The target is a HIT domain-containing protein from unclassified Candidatus Latescibacteria: MKRIYAPWRYEYLISAKKEDECLFCELAKGGDVRSKWILHRGKLWYVVLNIYPYTSGHIMVVCNRHIESFSELTPEENTEFMGLMSRSEKAIKKAYRPHGINVGANLGRSAGAGIVGHLHIHLVPRWHGDTNYMTAIGETRVVSEDLEESYEKLKSSF

The starting binder is a nanobody (VHH): QVQLQESGGGLVQAGGSLRLSCAASGRFISLYGMGWFRQAPGKEREFVAAIIPIDGSTKYVDSVKGRFTISRDNSKNTVYLEMNSLKPEDTAVYYCGAQFGNPSALTKPKYYDYWGQGTQVTVSS

Folding the sequences together gives this model.
Amino acid sequence: MKRIYAPWRYEYLISAKKEDECLFCELAKGGDVRSKWILHRGKLWYVVLNIYPYTSGHIMVVCNRHIESFSELTPEENTEFMGLMSRSEKAIKKAYRPHGINVGANLGRSAGAGIVGHLHIHLVPRWHGDTNYMTAIGETRVVSEDLEESYEKLKSSF
Amino acid sequence: QVQLQESGGGLVQAGGSLRLSCAASGRFISLYGMGWFRQAPGKEREFVAAIIPIDGSTKYVDSVKGRFTISRDNSKNTVYLEMNSLKPEDTAVYYCGAQFGNPSALTKPKYYDYWGQGTQVTVSS
Repeated sequence: MKRIYAPWRYEYLISAKKEDECLFCELAKGGDVRSKWILHRGKLWYVVLNIYPYTSGHIMVVCNRHIESFSELTPEENTEFMGLMSRSEKAIKKAYRPHGINVGANLGRSAGAGIVGHLHIHLVPRWHGDTNYMTAIGETRVVSEDLEESYEKLKSSF
Repeated sequence: QVQLQESGGGLVQAGGSLRLSCAASGRFISLYGMGWFRQAPGKEREFVAAIIPIDGSTKYVDSVKGRFTISRDNSKNTVYLEMNSLKPEDTAVYYCGAQFGNPSALTKPKYYDYWGQGTQVTVSS
């Protein structure tokens, strides 16, 4: 399998600078087929499967508001965020028992693709040897697990 | 909210060629995986080919490999199925499907969220 796409390219496509072009804003509204991968809706954040995951169980904690950085968060948003990060970690560990979890965000300008416009935080389950899996299938988020299976495992663990 | 319109079906003799088109519209359509399926009378809808929007990778059922080619024109939001060396067993109604966010299940019709109305392909011997 040939790689071609880096994670930042996917994030550019879904996290547009303009609110009316932003998939994350549309998902915050809810109520259509695109929301089917939402694992949890909080008051100020939601948790969603990454539809092009690096590994099985790759999820994102997404701010409801169209903001770009942690410095724009309200105290209430900060409080809920940390609670959801803790809950998401527990859900991943229960559902997948990974060897580790990478946690991170891309803030501001993405390389060559423009500006990532909507704050979201990745949680990526990791296993020893998953580099071989990614190398054999390419660098892209090619994962053998069905997203429906990932959804059921994680949803039941929230 | 996604709409899919197939075209290009028809009657062709064995060994002939057809090109099917699927015009797609809807918000965020560029993030949808697109697939072609077919259904012969009395049979279940079966996978033919699919294309992933992000990296352009393709998947085919074994019986069409080397004969069929799926492609996508992002500027027109249109997916094509080039069908060469057609056989009578390729006779079916061909459906275009769109699925949001499940590229690992491209071959399974139950995971597709939207379908076109279908276009008939008939291959005479």

The site spans several target helices and loops. It combines hydrophobic and aromatic residues (Y5, Y10, L13, L23, W37, I51, Y52) with charged ones (E21, E26, R34, K36, D146), and all three binder CDRs reach it. Numbering is sequential along each chain and follows no antibody scheme. All structures and binding outcomes here are computed predictions, not measurements.

## Step 1: F100D+G101L

In CDR3, F100 packs against target L23, R34, W37 and I51, and the backbones of F100 and G101 both hydrogen-bond to target W37. The pair is predicted to weaken binding greatly, and no reliable pose emerges. A carboxylate in largely hydrophobic surroundings or added bulk at 101 could be responsible.

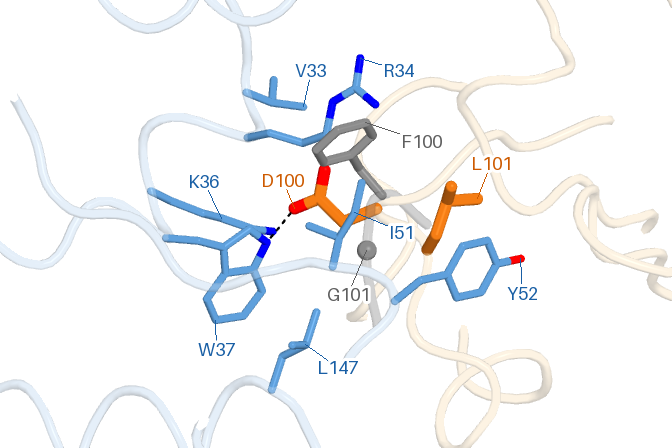
F100D+G101L near target R34, W37 and I51, with old side chains gray, new ones orange and target residues blue. These views use one predicted model apiece and draw its polar contacts as dashes; some don't hold up in repeat predictions, and the text doesn't count them.

## Step 2: R27A+F28Y+P103T

In CDR1, R27 forms a salt bridge with target E26 and hydrogen-bonds to D20 and R34, while F28 lies against target E21, C22, L23, E26 and R34. CDR3's P103 touches target Y52. The variant is far inferior by the score and cannot be placed with confidence. Losing the salt bridge is one plausible cause among three simultaneous changes.

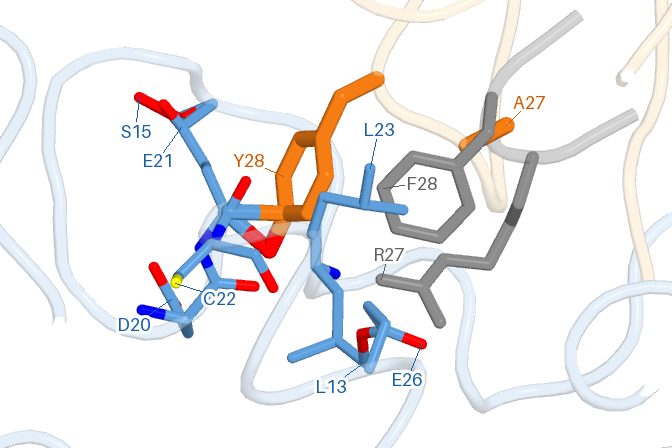
R27A and F28Y near target D20, E21, L23 and E26.

## Step 3: G56L+F100Y

CDR2's G56 has no steady target contact, while F100 sits against target L23, R34, W37 and I51. This design comes out ahead in the prediction and becomes the running best.

Y100 loses L23 but keeps the other contacts, including the backbone bond to W37, and L56 grazes target R9. Binder Y32 gains a hydrogen bond to target R34, and the backbone of binder P53 gains one to R9. Keeping a ring at 100 probably preserves the fit, but neither substitution can be credited alone.

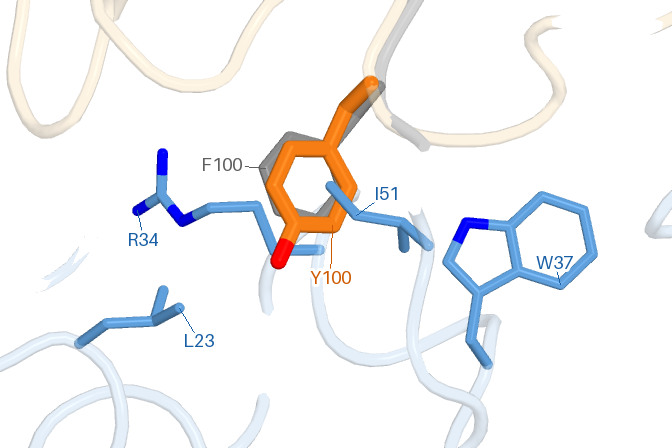
F100Y among target L23, R34, W37 and I51.

## Step 4: F28M+S30Y+K108R

F28 covers target E21, C22, L23, E26 and R34, S30 brushes target L13, and CDR3's K108 has no steady partner. The result is a poorer predicted binder.

R108 forms a salt bridge with target D146 and Y30 lightly touches L13 and E21, but M28 no longer reaches R34. Binder R27 and Y32 lose hydrogen bonds to target R34, and binder L31 loses one to Y52. These CDR1 losses may outweigh the new charge pair.

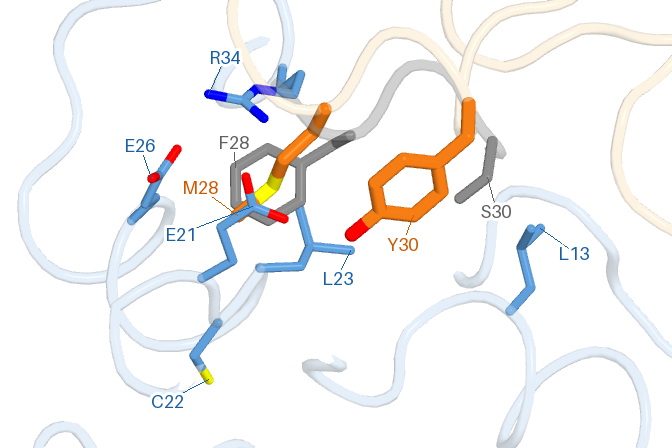
F28M and S30Y near target L13, E21, L23 and R34.

## Step 5: Q99L

Q99 in CDR3 makes no lasting contact with the target. Leucine is predicted to stabilize the complex and joins the running best. L99 has no steady partner either, so contacts do not explain the gain, though an effect on loop shape is possible.

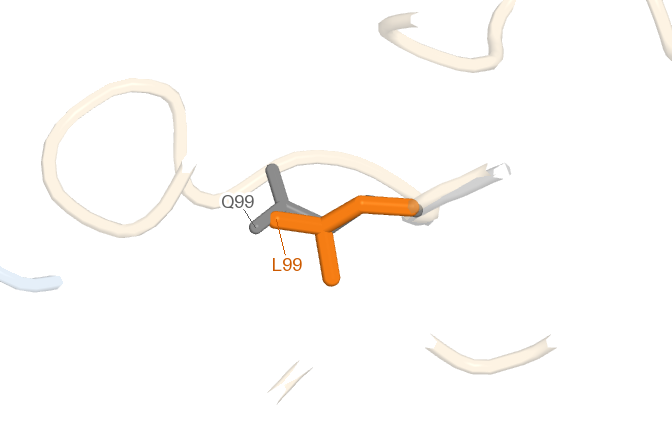
Q99L, with no target residue close enough to draw.

## Step 6: S30Y

CDR1's S30 only skims target L13. The variant is about level by the score and is not kept. Y30 packs against L13, but that extra contact apparently adds little here.

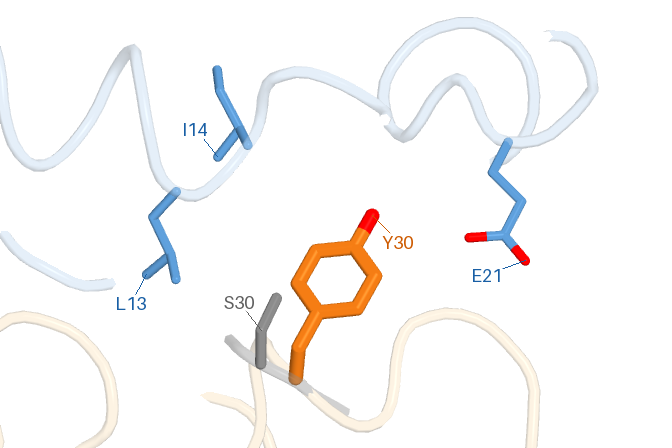
S30Y near target L13, I14 and E21.

## Step 7: F28M+Y100M

F28 rests on target E21, C22, L23, E26 and R34, and Y100 on R34, W37 and I51. The double substitution falls far behind in the prediction, with no dependable pose. F28M caused no such collapse in step 4, which suggests, without proving, that a flexible chain replaces the ring at 100 poorly.

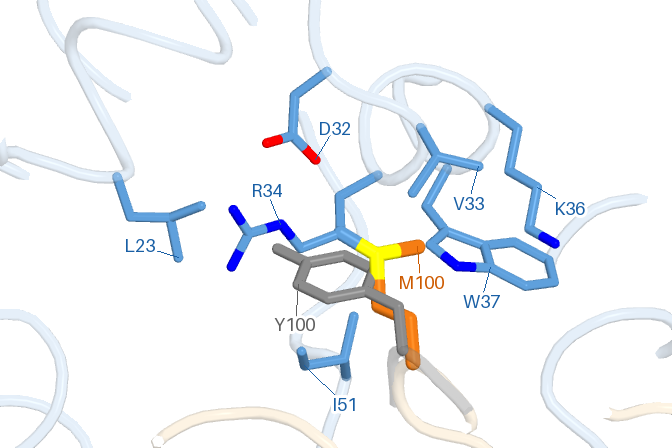
Y100M near target R34, W37 and I51.

## Step 8: P53L+G101S+N102A

CDR2's P53 packs on target Y52. In CDR3, G101 lightly touches target I51 and L147, while N102 lies against W37 and L147 and hydrogen-bonds to D146 and the L147 backbone. The set is predicted to destabilize the complex severely, leaving the pose uncertain. Alanine cannot make asparagine's side-chain hydrogen bonds, and replacing proline and glycine may also reshape both loops.

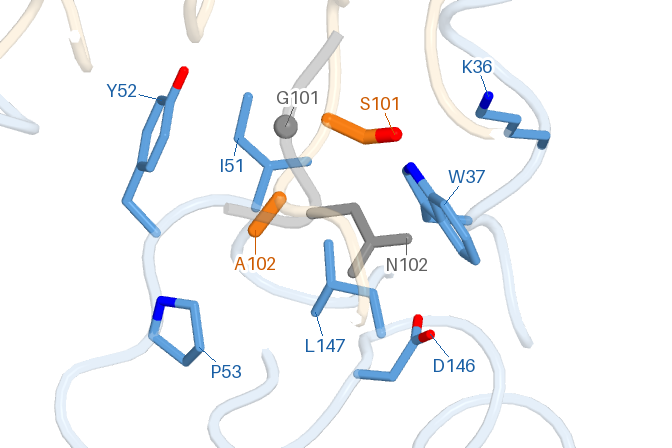
G101S and N102A laid onto the earlier design's pose, near target W37, I51, D146 and L147.

## Step 9: K108R

K108 has no consistent target contact. Predicted binding is essentially unchanged with arginine, so lysine stays. R108 only grazes target D146, without the salt bridge of step 4, and the longer side chain seems to offer little by itself.

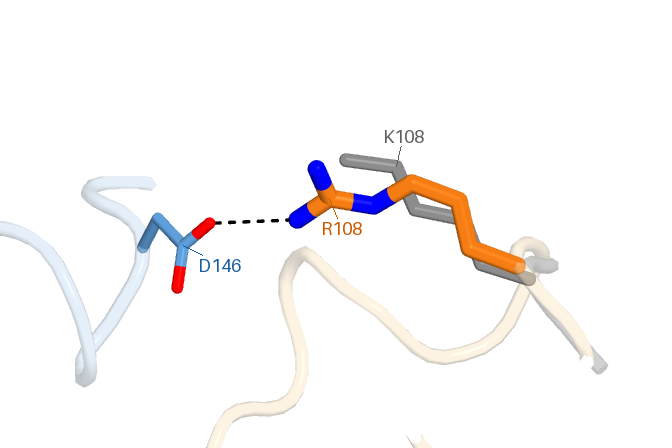
K108R near target D146.

## Step 10: Y100P

Y100 packs against target R34, W37 and I51. Proline makes a much poorer predicted binder.

P100 touches target V33 and R34, with a backbone hydrogen bond to R34, but leaves W37 and I51. Binder Y32 trades its hydrogen bond to R34 for packing, binder F28 loses R34, and binder D113 loses V33. Proline is probably too small and rigid to fill the space an aromatic ring occupies.

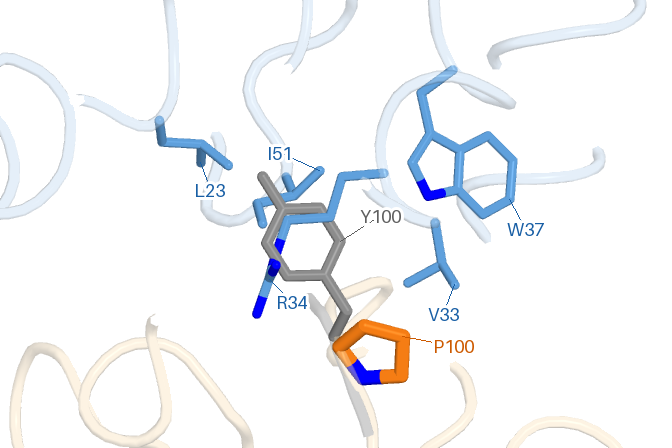
Y100P near target V33, R34, W37 and I51.

## Step 11: G101P

G101 makes only light contact with target I51 and L147. The substitution is predicted to weaken binding sharply.

P101 nevertheless packs on target I51 and Y52 and forms a backbone hydrogen bond to W37. Binder Y100 gains a bond to the target R34 backbone, while binder Y32 loses its bond to R34. These contacts do not explain so large a drop. The loop may need glycine's small size or flexibility, which would also fit steps 1 and 8.

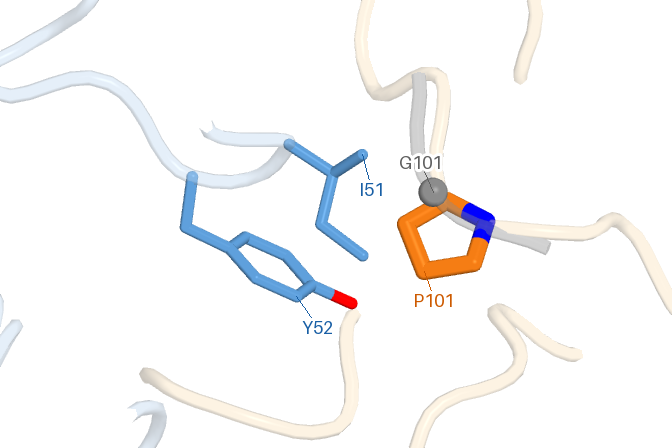
G101P beside target I51 and Y52.

## Step 12: F28M+S30Y+Y111S

F28 lies on target E21, C22, L23, E26 and R34, S30 brushes L13, and CDR3's Y111 packs on target E148. The combination is superior by the score and becomes the running best.

M28 keeps all those contacts except R34. Y30 packs on target K17 and hydrogen-bonds to E21, while S111 has no steady partner. Binder K108 gains a salt bridge with target D146, and binder Y32 switches from hydrogen bonding to packing on R34.

Step 4 shares both CDR1 substitutions but has R108, Y111 and Q99, so context appears to matter. A smaller residue at 111 may let the binder settle differently, although Y111S is never tested alone.

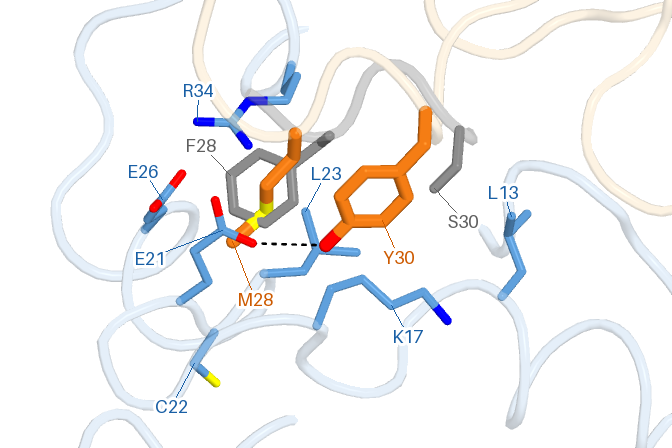
F28M and S30Y near target K17, E21, L23 and E26.

## Step 13: Y30R+Y32Q+P53T

Y30 engages target K17 and E21, Y32 packs on R34, and P53 touches L13 and Y52. This variant is far inferior by the score, and its placement is unresolved. Replacing three rings with polar chains probably costs packing, and arginine may be repelled by K17, but the effects cannot be separated.

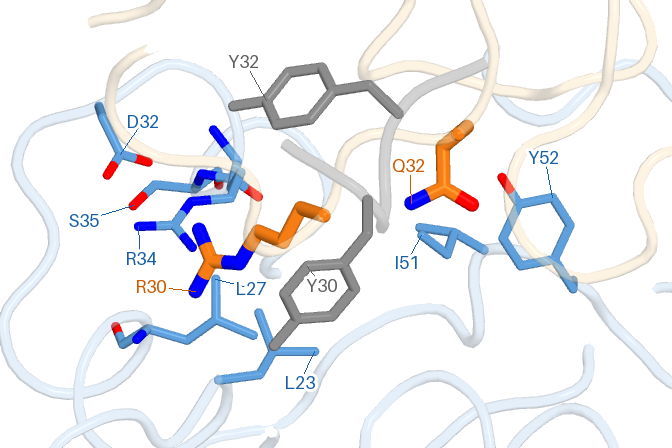
Y30R and Y32Q laid onto the earlier design's pose, with target L23, R34 and Y52.

## Step 14: P53V+I54V+Y114P

P53 touches target L13 and Y52, I54 nestles among target Y5, R9, Y10, L13 and Y52, and Y114 at the end of CDR3 rests on V33. The trio comes out far behind in the prediction, without a trustworthy pose. Valine may underfill the space at 54, and removing one proline while adding another could distort the loops.

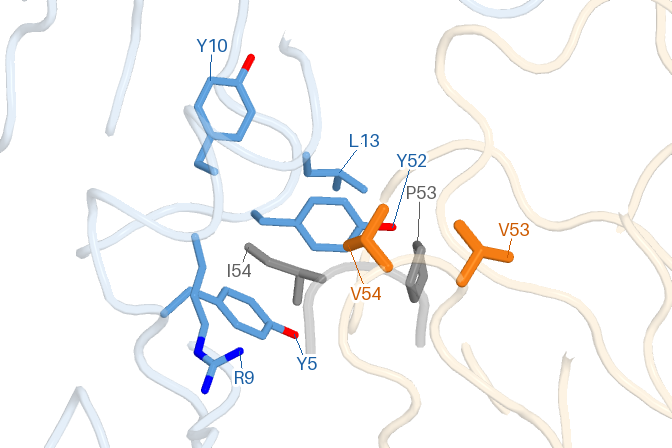
P53V and I54V laid onto the earlier design's pose, near target Y5, Y10, L13 and Y52.

## Step 15: Y30L

Y30 packs on target K17 and hydrogen-bonds to E21. Leucine is predicted to destabilize the complex greatly.

L30 holds no steady contact, binder I54 loses target L13, and binder L31 picks up Y10. Leucine lacks tyrosine's reach and hydroxyl, which likely matter in this arrangement. Serine and tyrosine were level in step 6, where the E21 bond was absent.

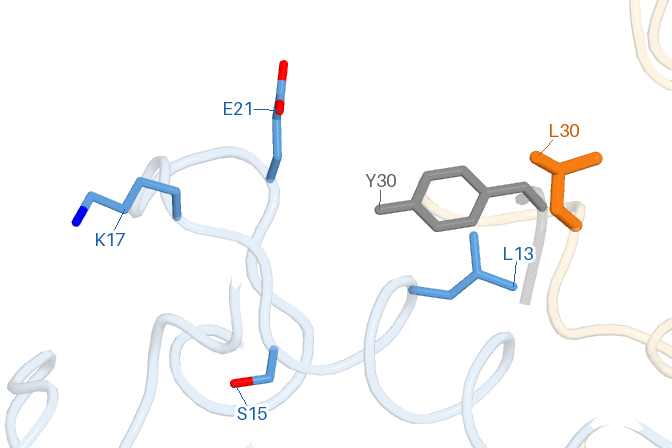
Y30L near target L13, K17 and E21.

## What the target wants

The best design overall comes from step 12. It carries F28M+S30Y+G56L+Q99L+F100Y+Y111S and is a far better predicted binder than the start, with a confidently modelled interface.

Its sequence is: QVQLQESGGGLVQAGGSLRLSCAASGRMIYLYGMGWFRQAPGKEREFVAAIIPIDLSTKYVDSVKGRFTISRDNSKNTVYLEMNSLKPEDTAVYYCGALYGNPSALTKPKSYDYWGQGTQVTVSS

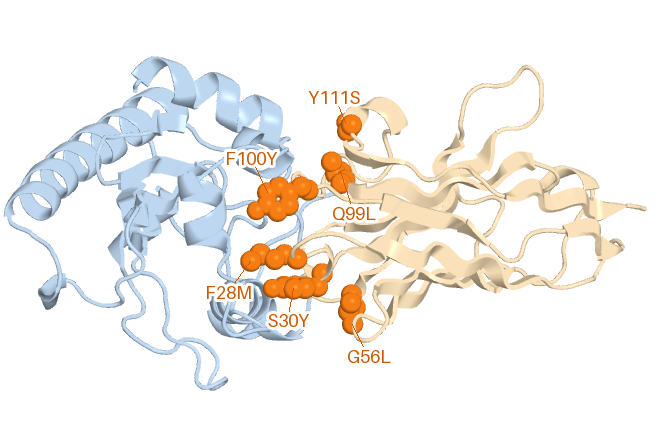
The final complex, with the target pale blue, the binder pale orange and side chains that differ from the start as orange spheres.

In CDR3, the predictions favor an aromatic residue at 100 against target R34, W37 and I51, followed by glycine at 101. In CDR1, they favor tyrosine at 30 where it can reach target K17 and E21, and accept phenylalanine or methionine at 28 over L23. Leucine at 99 is favored without touching the target.

Other contacts look worth keeping, though they are changed only in groups or not at all. Binder L31, P53, I54 and P103 cover the hydrophobic patch around target L13 and Y52, binder Y32 rests on R34, and the amide of binder N102 bonds to D146 and L147. Binder R27, K108 and D113 pair with opposite charges on target E26, D146 and K36.

The predictions disfavor proline at 100 or 101, leucine at 30 and, less certainly, other non-aromatic residues at 100 and replacements for P53. An added contact alone does not ensure better predicted binding, so each is best judged alongside what neighbouring residues lose.